# Substitutions in a minibinder directed at dolichol-phosphate mannosyltransferase

The site on dolichol-phosphate mannosyltransferase poses a problem of mixed chemistry: a binder must cover a largely helical surface where aliphatic and aromatic side chains lie among serines, a glutamine and several lysines. Nothing here is measured; every structure and every effect on binding is a computational prediction.

Target sequence: MISIIVPTYNEAGNIKELVKQIGTVLKSMRYEVIVIDDDSPDGTYKIARSLPKVRAFCRKRKRGLSSAVIDGFSHAKGEHILVMDADLSHPPKYLPKLIDRLKDHDLVIGSRLVKGGSVQEWPFHRKLLSFGARMISRPLTSVKDTMSGFFAFRREIIKDVKLNGLGYKILLEVIVKGKAKKISEVPFTFVNRGVGESKITGNVCFEYLQQVSSLMFYKIKNLKH

Starting binder sequence: GPDDFEDEANLTDDQRIERLVTYLLPIAEIMGKENPLAREVLQYIADLDAGTPFGRRAAAILQ

Backbone model:
């Protein structure tokens, strides 16, 4: 069974279509969708809990993409976990490709940055930031798309692993702290949604530096005898 | 270069730590000693490499 973790805030306009598309591409598979909603005022939680194969949870006063994803992990019943955004920027047509790759790999990342991957209409500064993020994280991993929110893994790789959810995205923490031995990046086209698109700010860059430094420190301490 | 990262599997644990410290020290300096994580990192490097340039630099930043 596959548990699909979908963090939400103000996704009332997207969540029904997302779940419909997931059901279409996974109709022959056992799956659940776990929606972790950050107390959306637009009724996202109420819509999500009414949908087939959805288990929805509402968080009061708790915010942040990484912490919502971690809460989703604790609710997951599947042996395979998949993380994706609610806004259709991660096209569900790629779900079968990610899931199939888990037959041979422990962690599979939907990647915008490998050959065949792309992002619709990224401005130049977003490309520079993505390159900079990759370069800073290179002592930790050879993964190119370390800021991807679109990935799947075998649940066992985070068994007994403490995930703190510090920083912008959870993937790098899963890579460094998790027990994945075979990691793959699968190319996909990221669909840039103008409505509701968040821009990376100076605070997000600083949070990424905090995440990377925390993970480097973690790795040093675990290499010491 | 790029080949250094592809050859990580052949490094000793001490070599991996030194490589990580090389990246981590400038990042902690940018974050600033008022940041609790940066202080903890700088103190650890100062204690780990007290007689080295990295250890002395970390200690100087903490002053």
């Amino acid at each position: 069974m596959i548990s699909i973790i979908v963090p939400t805030y103000n996704e009332a306009g997207n969540i029904k279509e997302l779940v419909k598309q997931i059901g279409t591409v996974l109709k022959s598979m056992r799956y659940e969708v776990i929606v972790i909603d950050d107390d959306s005022p637009d009724g996202t939680y109420k819509i999500a809990r009414s949908l087939p194969k959805v288990r929805a949870f509402c968080r009061k006063r708790k915010r942040g993409l990484s912490s919502a994803v971690i809460d989703g992990f604790s609710h997951a019943k599947g042996e395979h976990i998949l993380v994706m955004d609610a806004d259709l920027s991660h096209p569900p047509k790629y779900l079968p490709k990610l899931i199939d790759r888990l037959k041979d790999h422990d962690l599979v990342i939907g990647s915008r940055l490998v050959k065949g991957g792309s992002v619709q209409e990224w401005p130049f500064h977003r490309k520079l930031l993505s390159f900079g993020a990759r370069m800073i994280s290179r002592p930790l991993t050879s993964v190119k798309d370390t800021m991807s929110g679109f990935f799947a893994f075998r649940r066992e790789i985070i068994k007994d692993v403490k995930l703190n959810g510090l920083g912008y995205k959870i993937l790098l923490e899963v890579i460094v702290k998790g027990k994945a031995k075979k990691i793959s990046e699968v190319p996909f086209t990221f669909v840039n949604r103008g409505v509701g698109e968040s821009k990376i700010t100076g605070n997000v860059c600083f949070e990424y530096l905090q995440q990377v430094s925390s993970l480097m420190f973690y790795k040093i301490k675990n290499l010491k005898h | 270069g790029p080949d250094d990262f592809e050859d990580e599997a052949n490094l000793t644990d001490d070599q991996r730590i030194e490589r990580l410290v090389t990246y981590l020290l400038p990042i902690a300096e940018i974050m600033g000693k008022e940041n609790p994580l940066a202080r903890e990192v700088l103190q650890y490097i100062a204690d780990l490499d007290a007689g080295t340039p990295f250890g002395r630099r970390a200690a100087a930043i903490l002053q």

The 63-residue binder lays two helices against target residues Phe206 to Lys224 and also reaches Pro139. Throughout, residues numbered above 100 belong to the target and all others to the binder. Each mutant is compared with the parent, the best design up to that point, and its substitutions are carried forward only where stated.

(1) The first mutant changes glutamate 8 to glutamine, arginine 16 to methionine, leucine 24 to histidine and methionine 31 to tyrosine. Loop residue Glu8 forms a salt bridge with Lys219; on the first helix, Arg16 meets Leu223, Leu24 covers Ser213, Met216 and Phe217, and Met31 meets Phe206 and Gln210. Engineered into the parent, these substitutions are predicted to loosen binding greatly. The mutant cannot be placed reliably. A polar histidine against Met216 and Phe217 is a plausible cause, although its effect is not isolated.

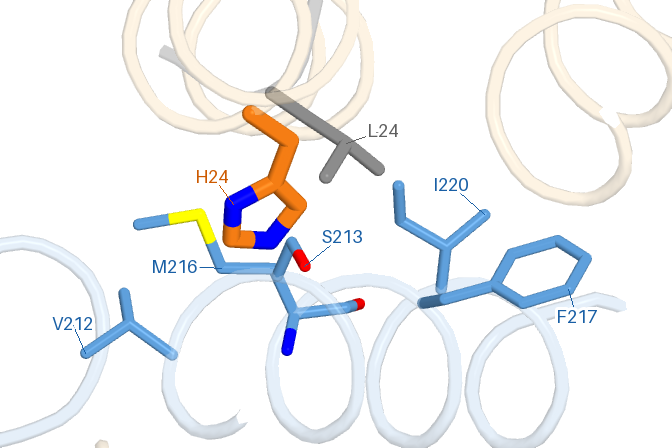
Leucine 24 to histidine, overlaid on the parent's pose, with the old side chain gray, the new one orange and target residues including Ser213, Met216 and Phe217 blue. Each close-up shows one of several predicted models, with close polar atoms joined by dashes; some don't hold up in repeat predictions, and the text doesn't count them.

(2) This mutant changes isoleucine 17 to valine, leucine 20 to serine and asparagine 35 to aspartate. On the first helix, Ile17 contacts Ile220, Leu223 and Lys224, and Leu20 sits among Pro139, Met216, Lys219 and Ile220; loop residue Asn35 grazes Phe206 and Gln210. Predicted affinity is far lower than the parent's. No dependable bound arrangement emerges, perhaps because valine and serine both withdraw nonpolar surface from around Ile220.

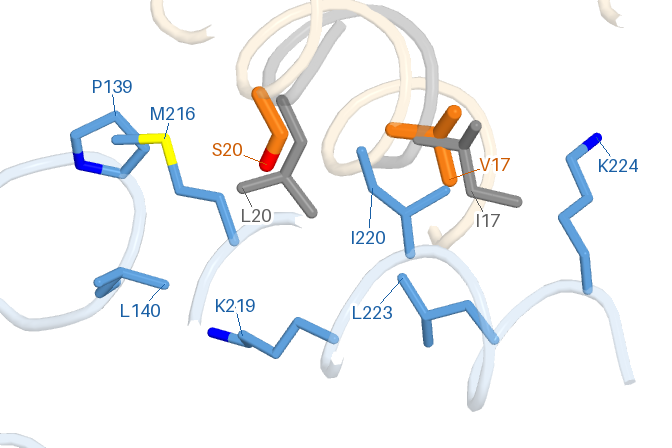
Leucine 20 to serine and isoleucine 17 to valine, with target Pro139, Met216, Ile220 and Leu223.

(3) The substitutions are arginine 16 to phenylalanine, isoleucine 17 to alanine, valine 21 to phenylalanine and glutamate 40 to tryptophan. Arg16 and Ile17 share Leu223, Val21 lightly touches Ile220, and Glu40, on the second helix, rests against Phe217. Modelled binding goes down sharply. The binder's position becomes uncertain; the added rings may crowd the interface while alanine leaves a gap.

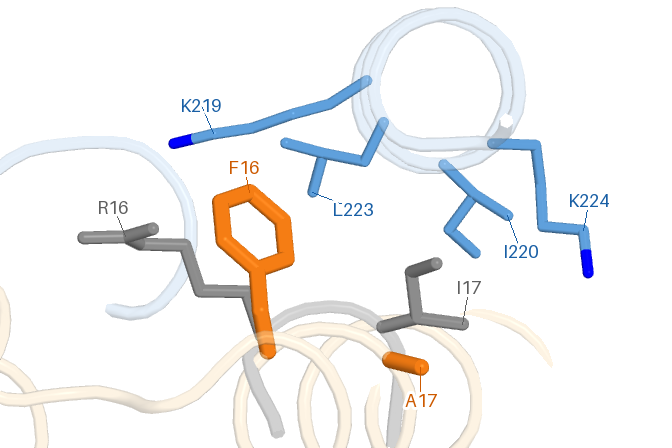
Arginine 16 to phenylalanine and isoleucine 17 to alanine, overlaid on the parent's pose beside target Lys219, Ile220, Leu223 and Lys224.

(4) Aspartate 49 to phenylalanine alters a loop position just after the second helix that has no persistent target contact. Introduced into the parent, it is predicted to tighten binding greatly, and it is carried forward. Phe49 makes no persistent contact either, and Tyr44 loses Ile220, so the contacts do not explain the gain. Exchanging a charge for a nonpolar ring might help the binder's own packing.

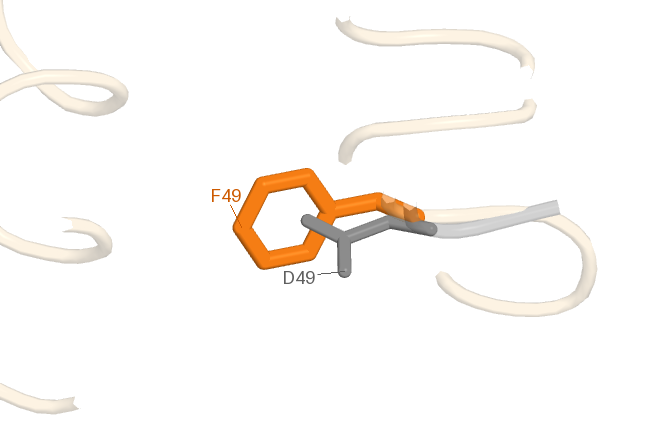
Aspartate 49 to phenylalanine, with no target residue near enough to draw.

(5) This mutant changes aspartate 13 to alanine, valine 41 to methionine and leucine 48 to phenylalanine. Asp13, on the first helix, contacts Leu223; on the second, Val41 contacts Phe217 and Leu48 contacts Lys224. Computed affinity is lower than the parent's. Met41 and Ile27 gain Ser213, but Ala13 only grazes Leu223, Phe48 leaves Lys224, Ile17 loses Ile220 and Leu37 loses Gln210. The larger side chains may shift the helices at the expense of existing packing.

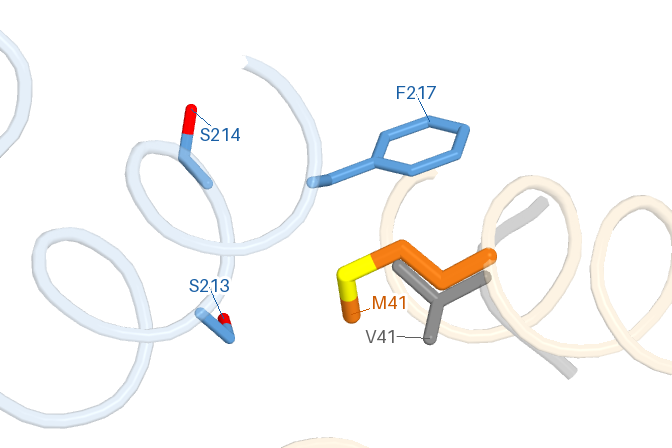
Valine 41 to methionine, with target Ser213, Ser214 and Phe217.

(6) The substitutions are glutamate 8 to phenylalanine, isoleucine 17 to phenylalanine, isoleucine 30 to tyrosine and tyrosine 44 to tryptophan. In this parent Glu8 grazes Pro139 and Ile30 grazes Leu209, while Ile17 contacts Ile220, Leu223 and Lys224, and second-helix Tyr44 lies against Phe217 and Lys221. Predicted binding goes down steeply. No pose is well defined, possibly because rings at 17 and 44 are too bulky for neighboring parts of the target helix.

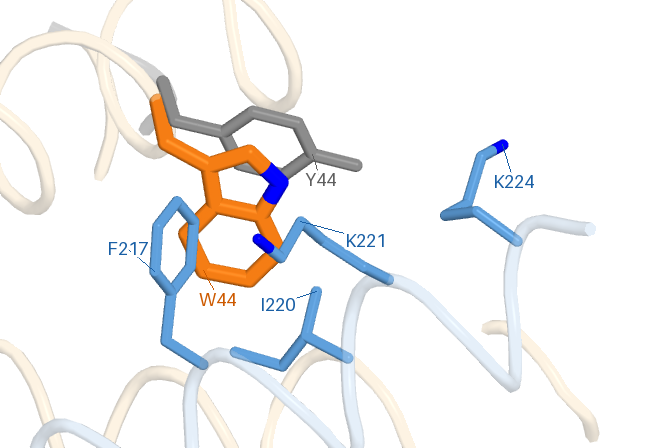
Tyrosine 44 to tryptophan, overlaid on the parent's pose beside target Phe217, Ile220, Lys221 and Lys224.

(7) This mutant changes glycine 1 to asparagine, aspartate 13 to leucine and leucine 37 to histidine. Gly1 has no lasting contact, Asp13 meets Leu223, and second-helix Leu37 rests on Gln210 and Ser214. Built into the parent, the set is expected to loosen binding greatly. Asn1 stays free, Leu13 keeps Leu223 and His37 hydrogen-bonds to Ser213 and Ser214, while Ile17 loses Ile220. The new hydrogen bonds may not repay the cost of stripping water from histidine.

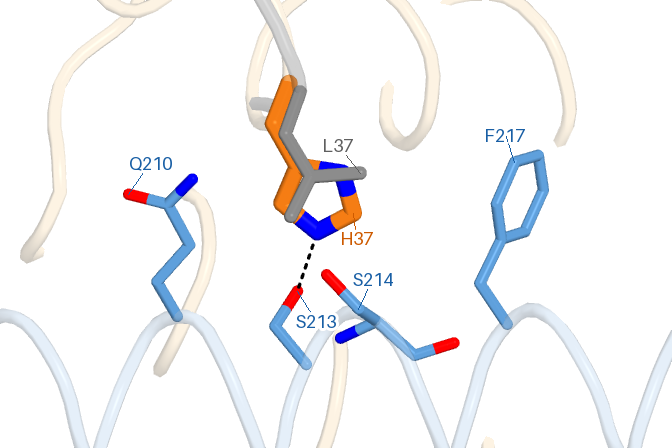
Leucine 37 to histidine, with target Gln210, Ser213, Ser214 and Phe217.

(8) Proline 2 to aspartate falls in the amino-terminal loop, where Pro2 has no consistent target partner. Predicted affinity is similar to the parent's. Asp2 also finds no partner, which probably explains the tolerance.

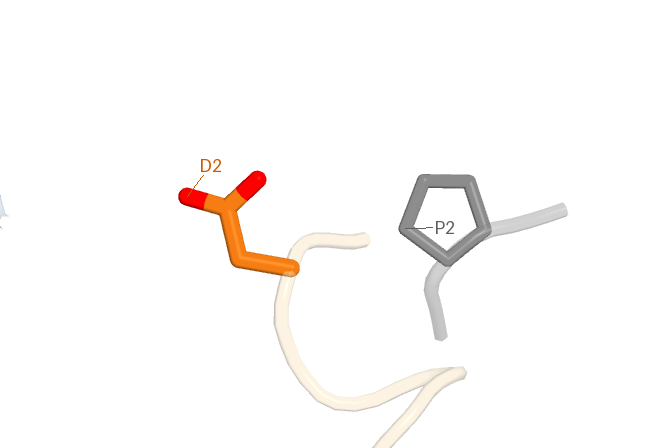
Proline 2 to aspartate, with the parent overlaid on the mutant's pose and no target residue near enough to draw.

(9) Leucine 48 to asparagine replaces a side chain that lies against Lys224 at the end of the second helix. Modelled binding stays about the same. Asn48 only brushes Lys224, Glu40 gains a salt bridge with Lys221, and Tyr44 exchanges Lys221 for Ile220. These gains and losses may cancel.

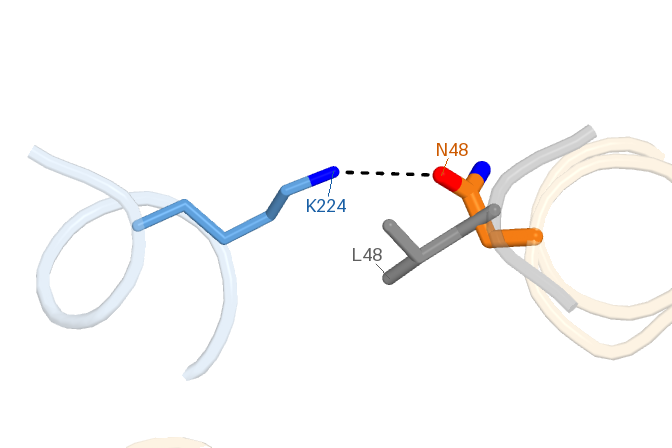
Leucine 48 to asparagine, with target Lys224.

(10) The substitutions are glutamate 8 to aspartate, alanine 9 to glutamate and leucine 20 to isoleucine. Glu8 grazes Pro139, its loop neighbor Ala9 has no lasting contact, and Leu20 contacts Pro139, Met216, Lys219 and Ile220. Engineered into the parent, they are predicted to tighten binding, and all are carried forward. Asp8 and Glu9 do not engage the target, Ile20 gives up only Pro139, Tyr44 regains Ile220 and Leu24 loses Phe217. Extra negative charge may suit this lysine-rich site, but no single substitution can be credited.

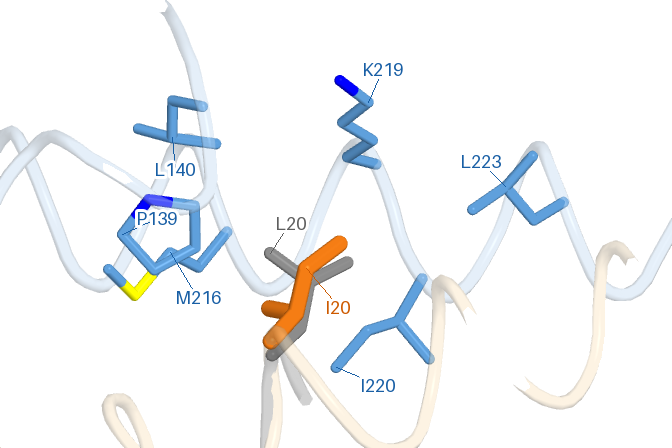
Leucine 20 to isoleucine, with target Pro139, Met216, Lys219 and Ile220.

(11) Valine 21 to leucine lengthens a first-helix side chain that just reaches Ile220. Expected affinity is lower than the parent's. Leu21 now sits against Ile220, and Tyr44 loses that contact. The two may compete for space, with a net effect that depends on their neighbors.

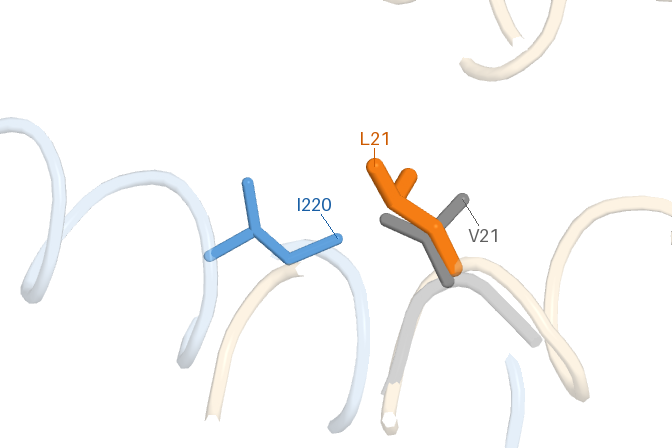
Valine 21 to leucine, with target Ile220.

(12) Leucine 37 to glutamate replaces the side chain resting on Gln210 and Ser214. Computed binding goes down. Glu37 loses Ser214 and only skims Gln210. Together with the histidine in mutant 7, this suggests that the position prefers a nonpolar side chain even though its partners are polar.

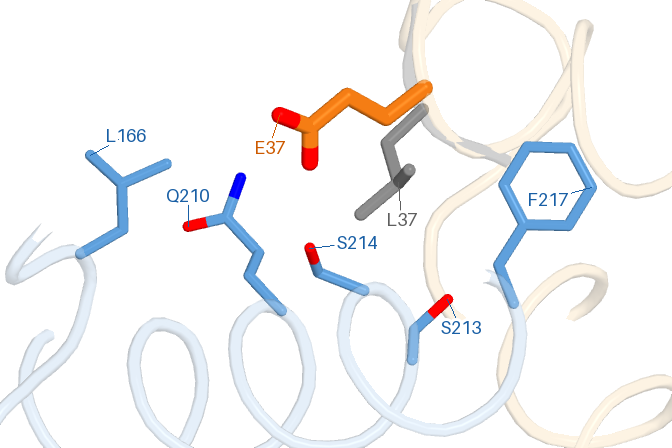
Leucine 37 to glutamate, with target Gln210, Ser213, Ser214 and Phe217.

(13) This mutant changes isoleucine 17 to glutamine, arginine 19 to isoleucine and methionine 31 to tyrosine, all on the first helix. Ile17 contacts Ile220, Leu223 and Lys224, Arg19 grazes Pro139, and Met31 meets Phe206 and Gln210. Introduced into the parent, the set is predicted to loosen binding greatly. The new contacts cannot be assigned reliably. Polarity at 17 and a rigid ring at 31 could disturb opposite ends of the helix.

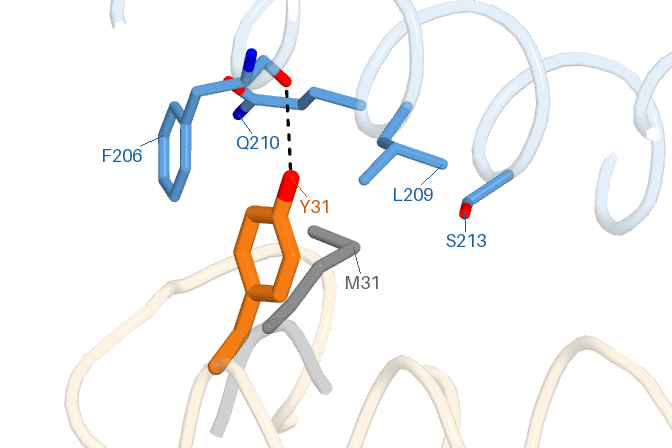
Methionine 31 to tyrosine, with target Phe206, Leu209, Gln210 and Ser213.

(14) The substitutions are glycine 1 to aspartate, isoleucine 20 to leucine, valine 21 to leucine and leucine 48 to asparagine. Gly1 is unengaged, Ile20 contacts Met216, Lys219 and Ile220, Val21 grazes Ile220, and Leu48 meets Lys224. Predicted affinity is higher than the parent's, and all are carried forward. Asp1 stays free, Leu20 recovers Pro139, Leu21 takes Ile220 from Tyr44, and Asn48 keeps Lys224. Leu24 also regains Phe217, and Phe49 now reaches Ile220 and Lys224. Since Leu21 alone is unfavorable and Asn48 alone is neutral in an earlier parent, the benefit may depend on the combination.

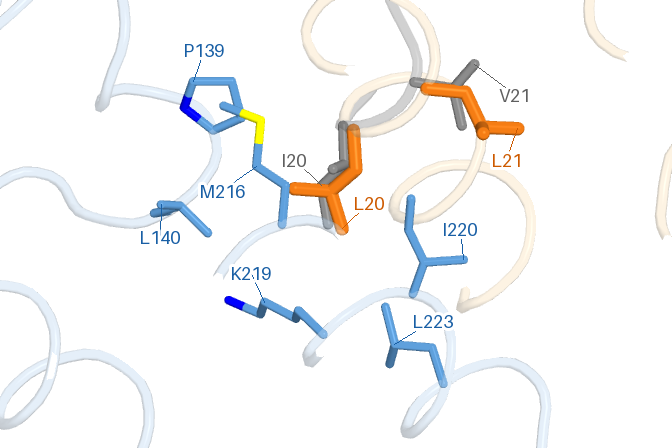
Isoleucine 20 to leucine and valine 21 to leucine, with target Pro139, Met216, Lys219 and Ile220.

(15) This mutant changes aspartate 3 to glutamate, aspartate 13 to glutamine, methionine 31 to alanine and phenylalanine 49 to tyrosine. Loop residue Asp3 brushes Arg134 and Lys144, Asp13 meets Leu223, Met31 covers Phe206 and Gln210, and Phe49 contacts Ile220 and Lys224. Modelled binding goes down sharply. The complex is poorly defined; uncovering Phe206 or bringing a hydroxyl near Ile220 could each contribute.

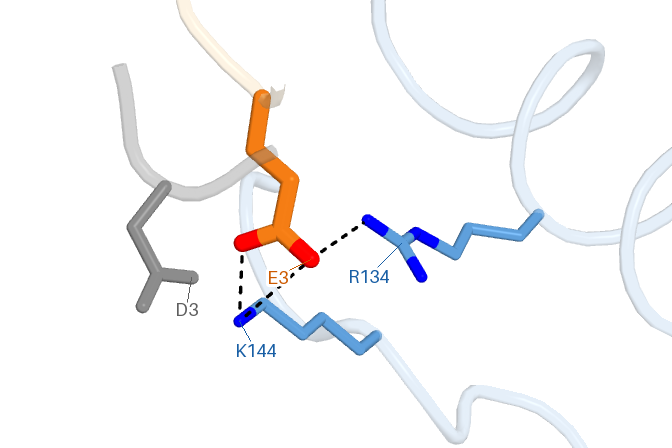
Aspartate 3 to glutamate, with target Arg134 and Lys144.

(16) Proline 2 to aspartate recurs, now in a parent whose Pro2 lies against Arg134. Built into this parent, it is predicted to leave binding about unchanged. Asp2 makes no lasting contact despite its complementary charge, suggesting that the proline contact contributes little.

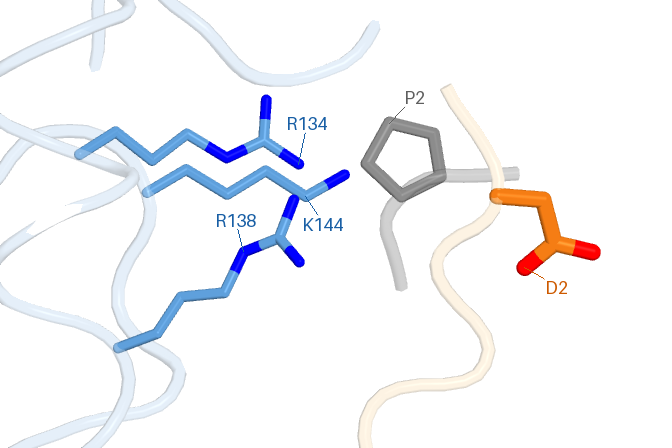
Proline 2 to aspartate, with target Arg134, Arg138 and Lys144.

(17) Tyrosine 44 to methionine replaces a side chain that lies against Phe217 and Lys221 and hydrogen-bonds to His225. Computed affinity is far lower than the parent's. This substitution alone leaves the binder without a reliable placement. Flexible methionine probably replaces neither the flat aromatic surface nor the hydrogen bond.

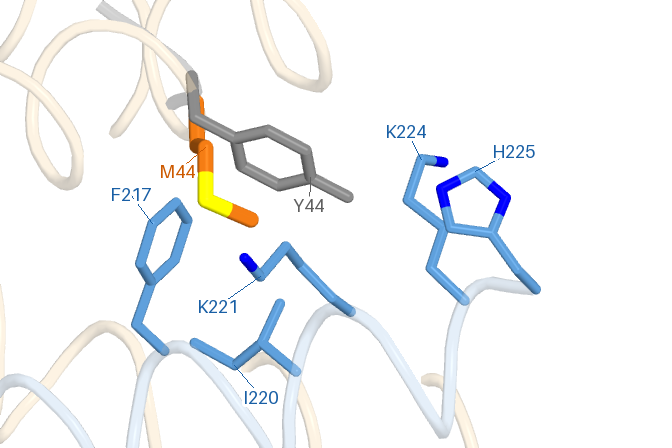
Tyrosine 44 to methionine, overlaid on the parent's pose beside target Phe217, Lys221 and His225.

(18) The substitutions are arginine 16 to threonine, arginine 19 to lysine and leucine 20 to alanine. Arg16 meets Leu223, Arg19 grazes Pro139, and Leu20 contacts Pro139, Met216, Lys219 and Ile220. Predicted binding goes down steeply. Thr16 keeps Leu223 and adds Lys219, and Lys19 still grazes Pro139, but Ala20 retains only Ile220, and Ile27 loses Met216. Lost packing at position 20 is the likeliest cause, consistent with the serine in mutant 2.

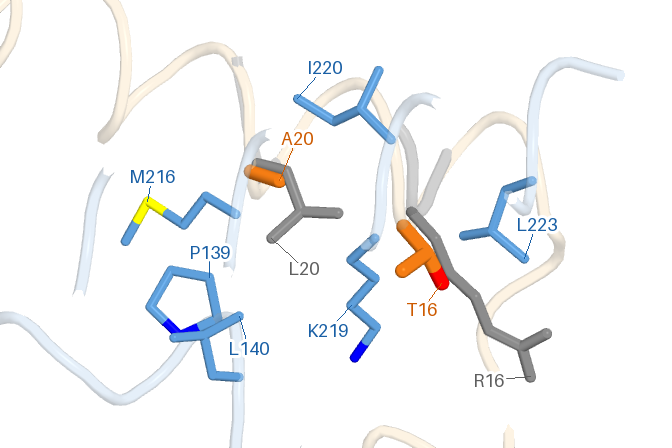
Leucine 20 to alanine and arginine 16 to threonine, with target Pro139, Met216, Lys219, Ile220 and Leu223.

The best design overall is mutant 14, which has a confidently modelled interface and is predicted to bind far better than the starting binder. It differs from the start by Asp1, Asp8, Glu9, Leu21, Asn48 and Phe49.

Final binder sequence: DPDDFEDDENLTDDQRIERLLTYLLPIAEIMGKENPLAREVLQYIADNFAGTPFGRRAAAILQ

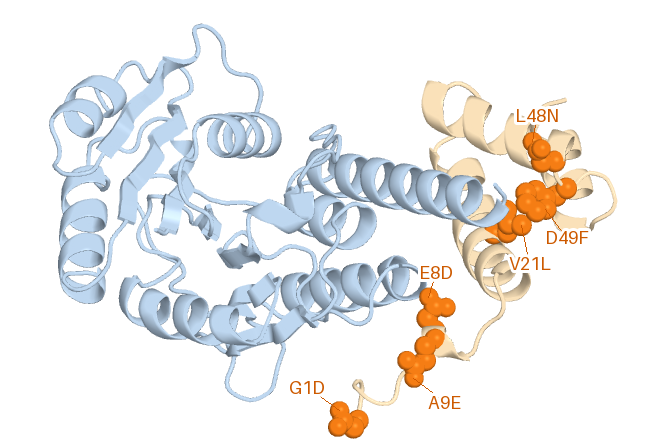
The final complex, with the target pale blue, the binder pale orange and side chains that differ from the start as orange spheres.

The predictions favor a continuous nonpolar face along the target helix. On the binder's first helix, this means leucine or isoleucine at 20 against Met216 and Ile220, flanked by Ile17 on Leu223, Tyr23 on Pro139, Leu24 on Met216 and Phe217, Ile27 on Leu209 and Met31 on Phe206. Leucine at 21 appears to suit only some surroundings. Single substitutions give the clearest support to leucine at 37 over Gln210 and Ser214, tyrosine at 44 beside Phe217, and phenylalanine at 49, which finally rests on Ile220 and Lys224. Position 48 accepts asparagine, and the amino-terminal loop tolerates added acidic residues.

The predictions disfavor glutamate at 37 and methionine at 44. With less certainty, because the substitutions come in groups, they also argue against small side chains at 20, histidine at 24 or 37, and shrinking, enlarging or adding polarity to Ile17 or Met31.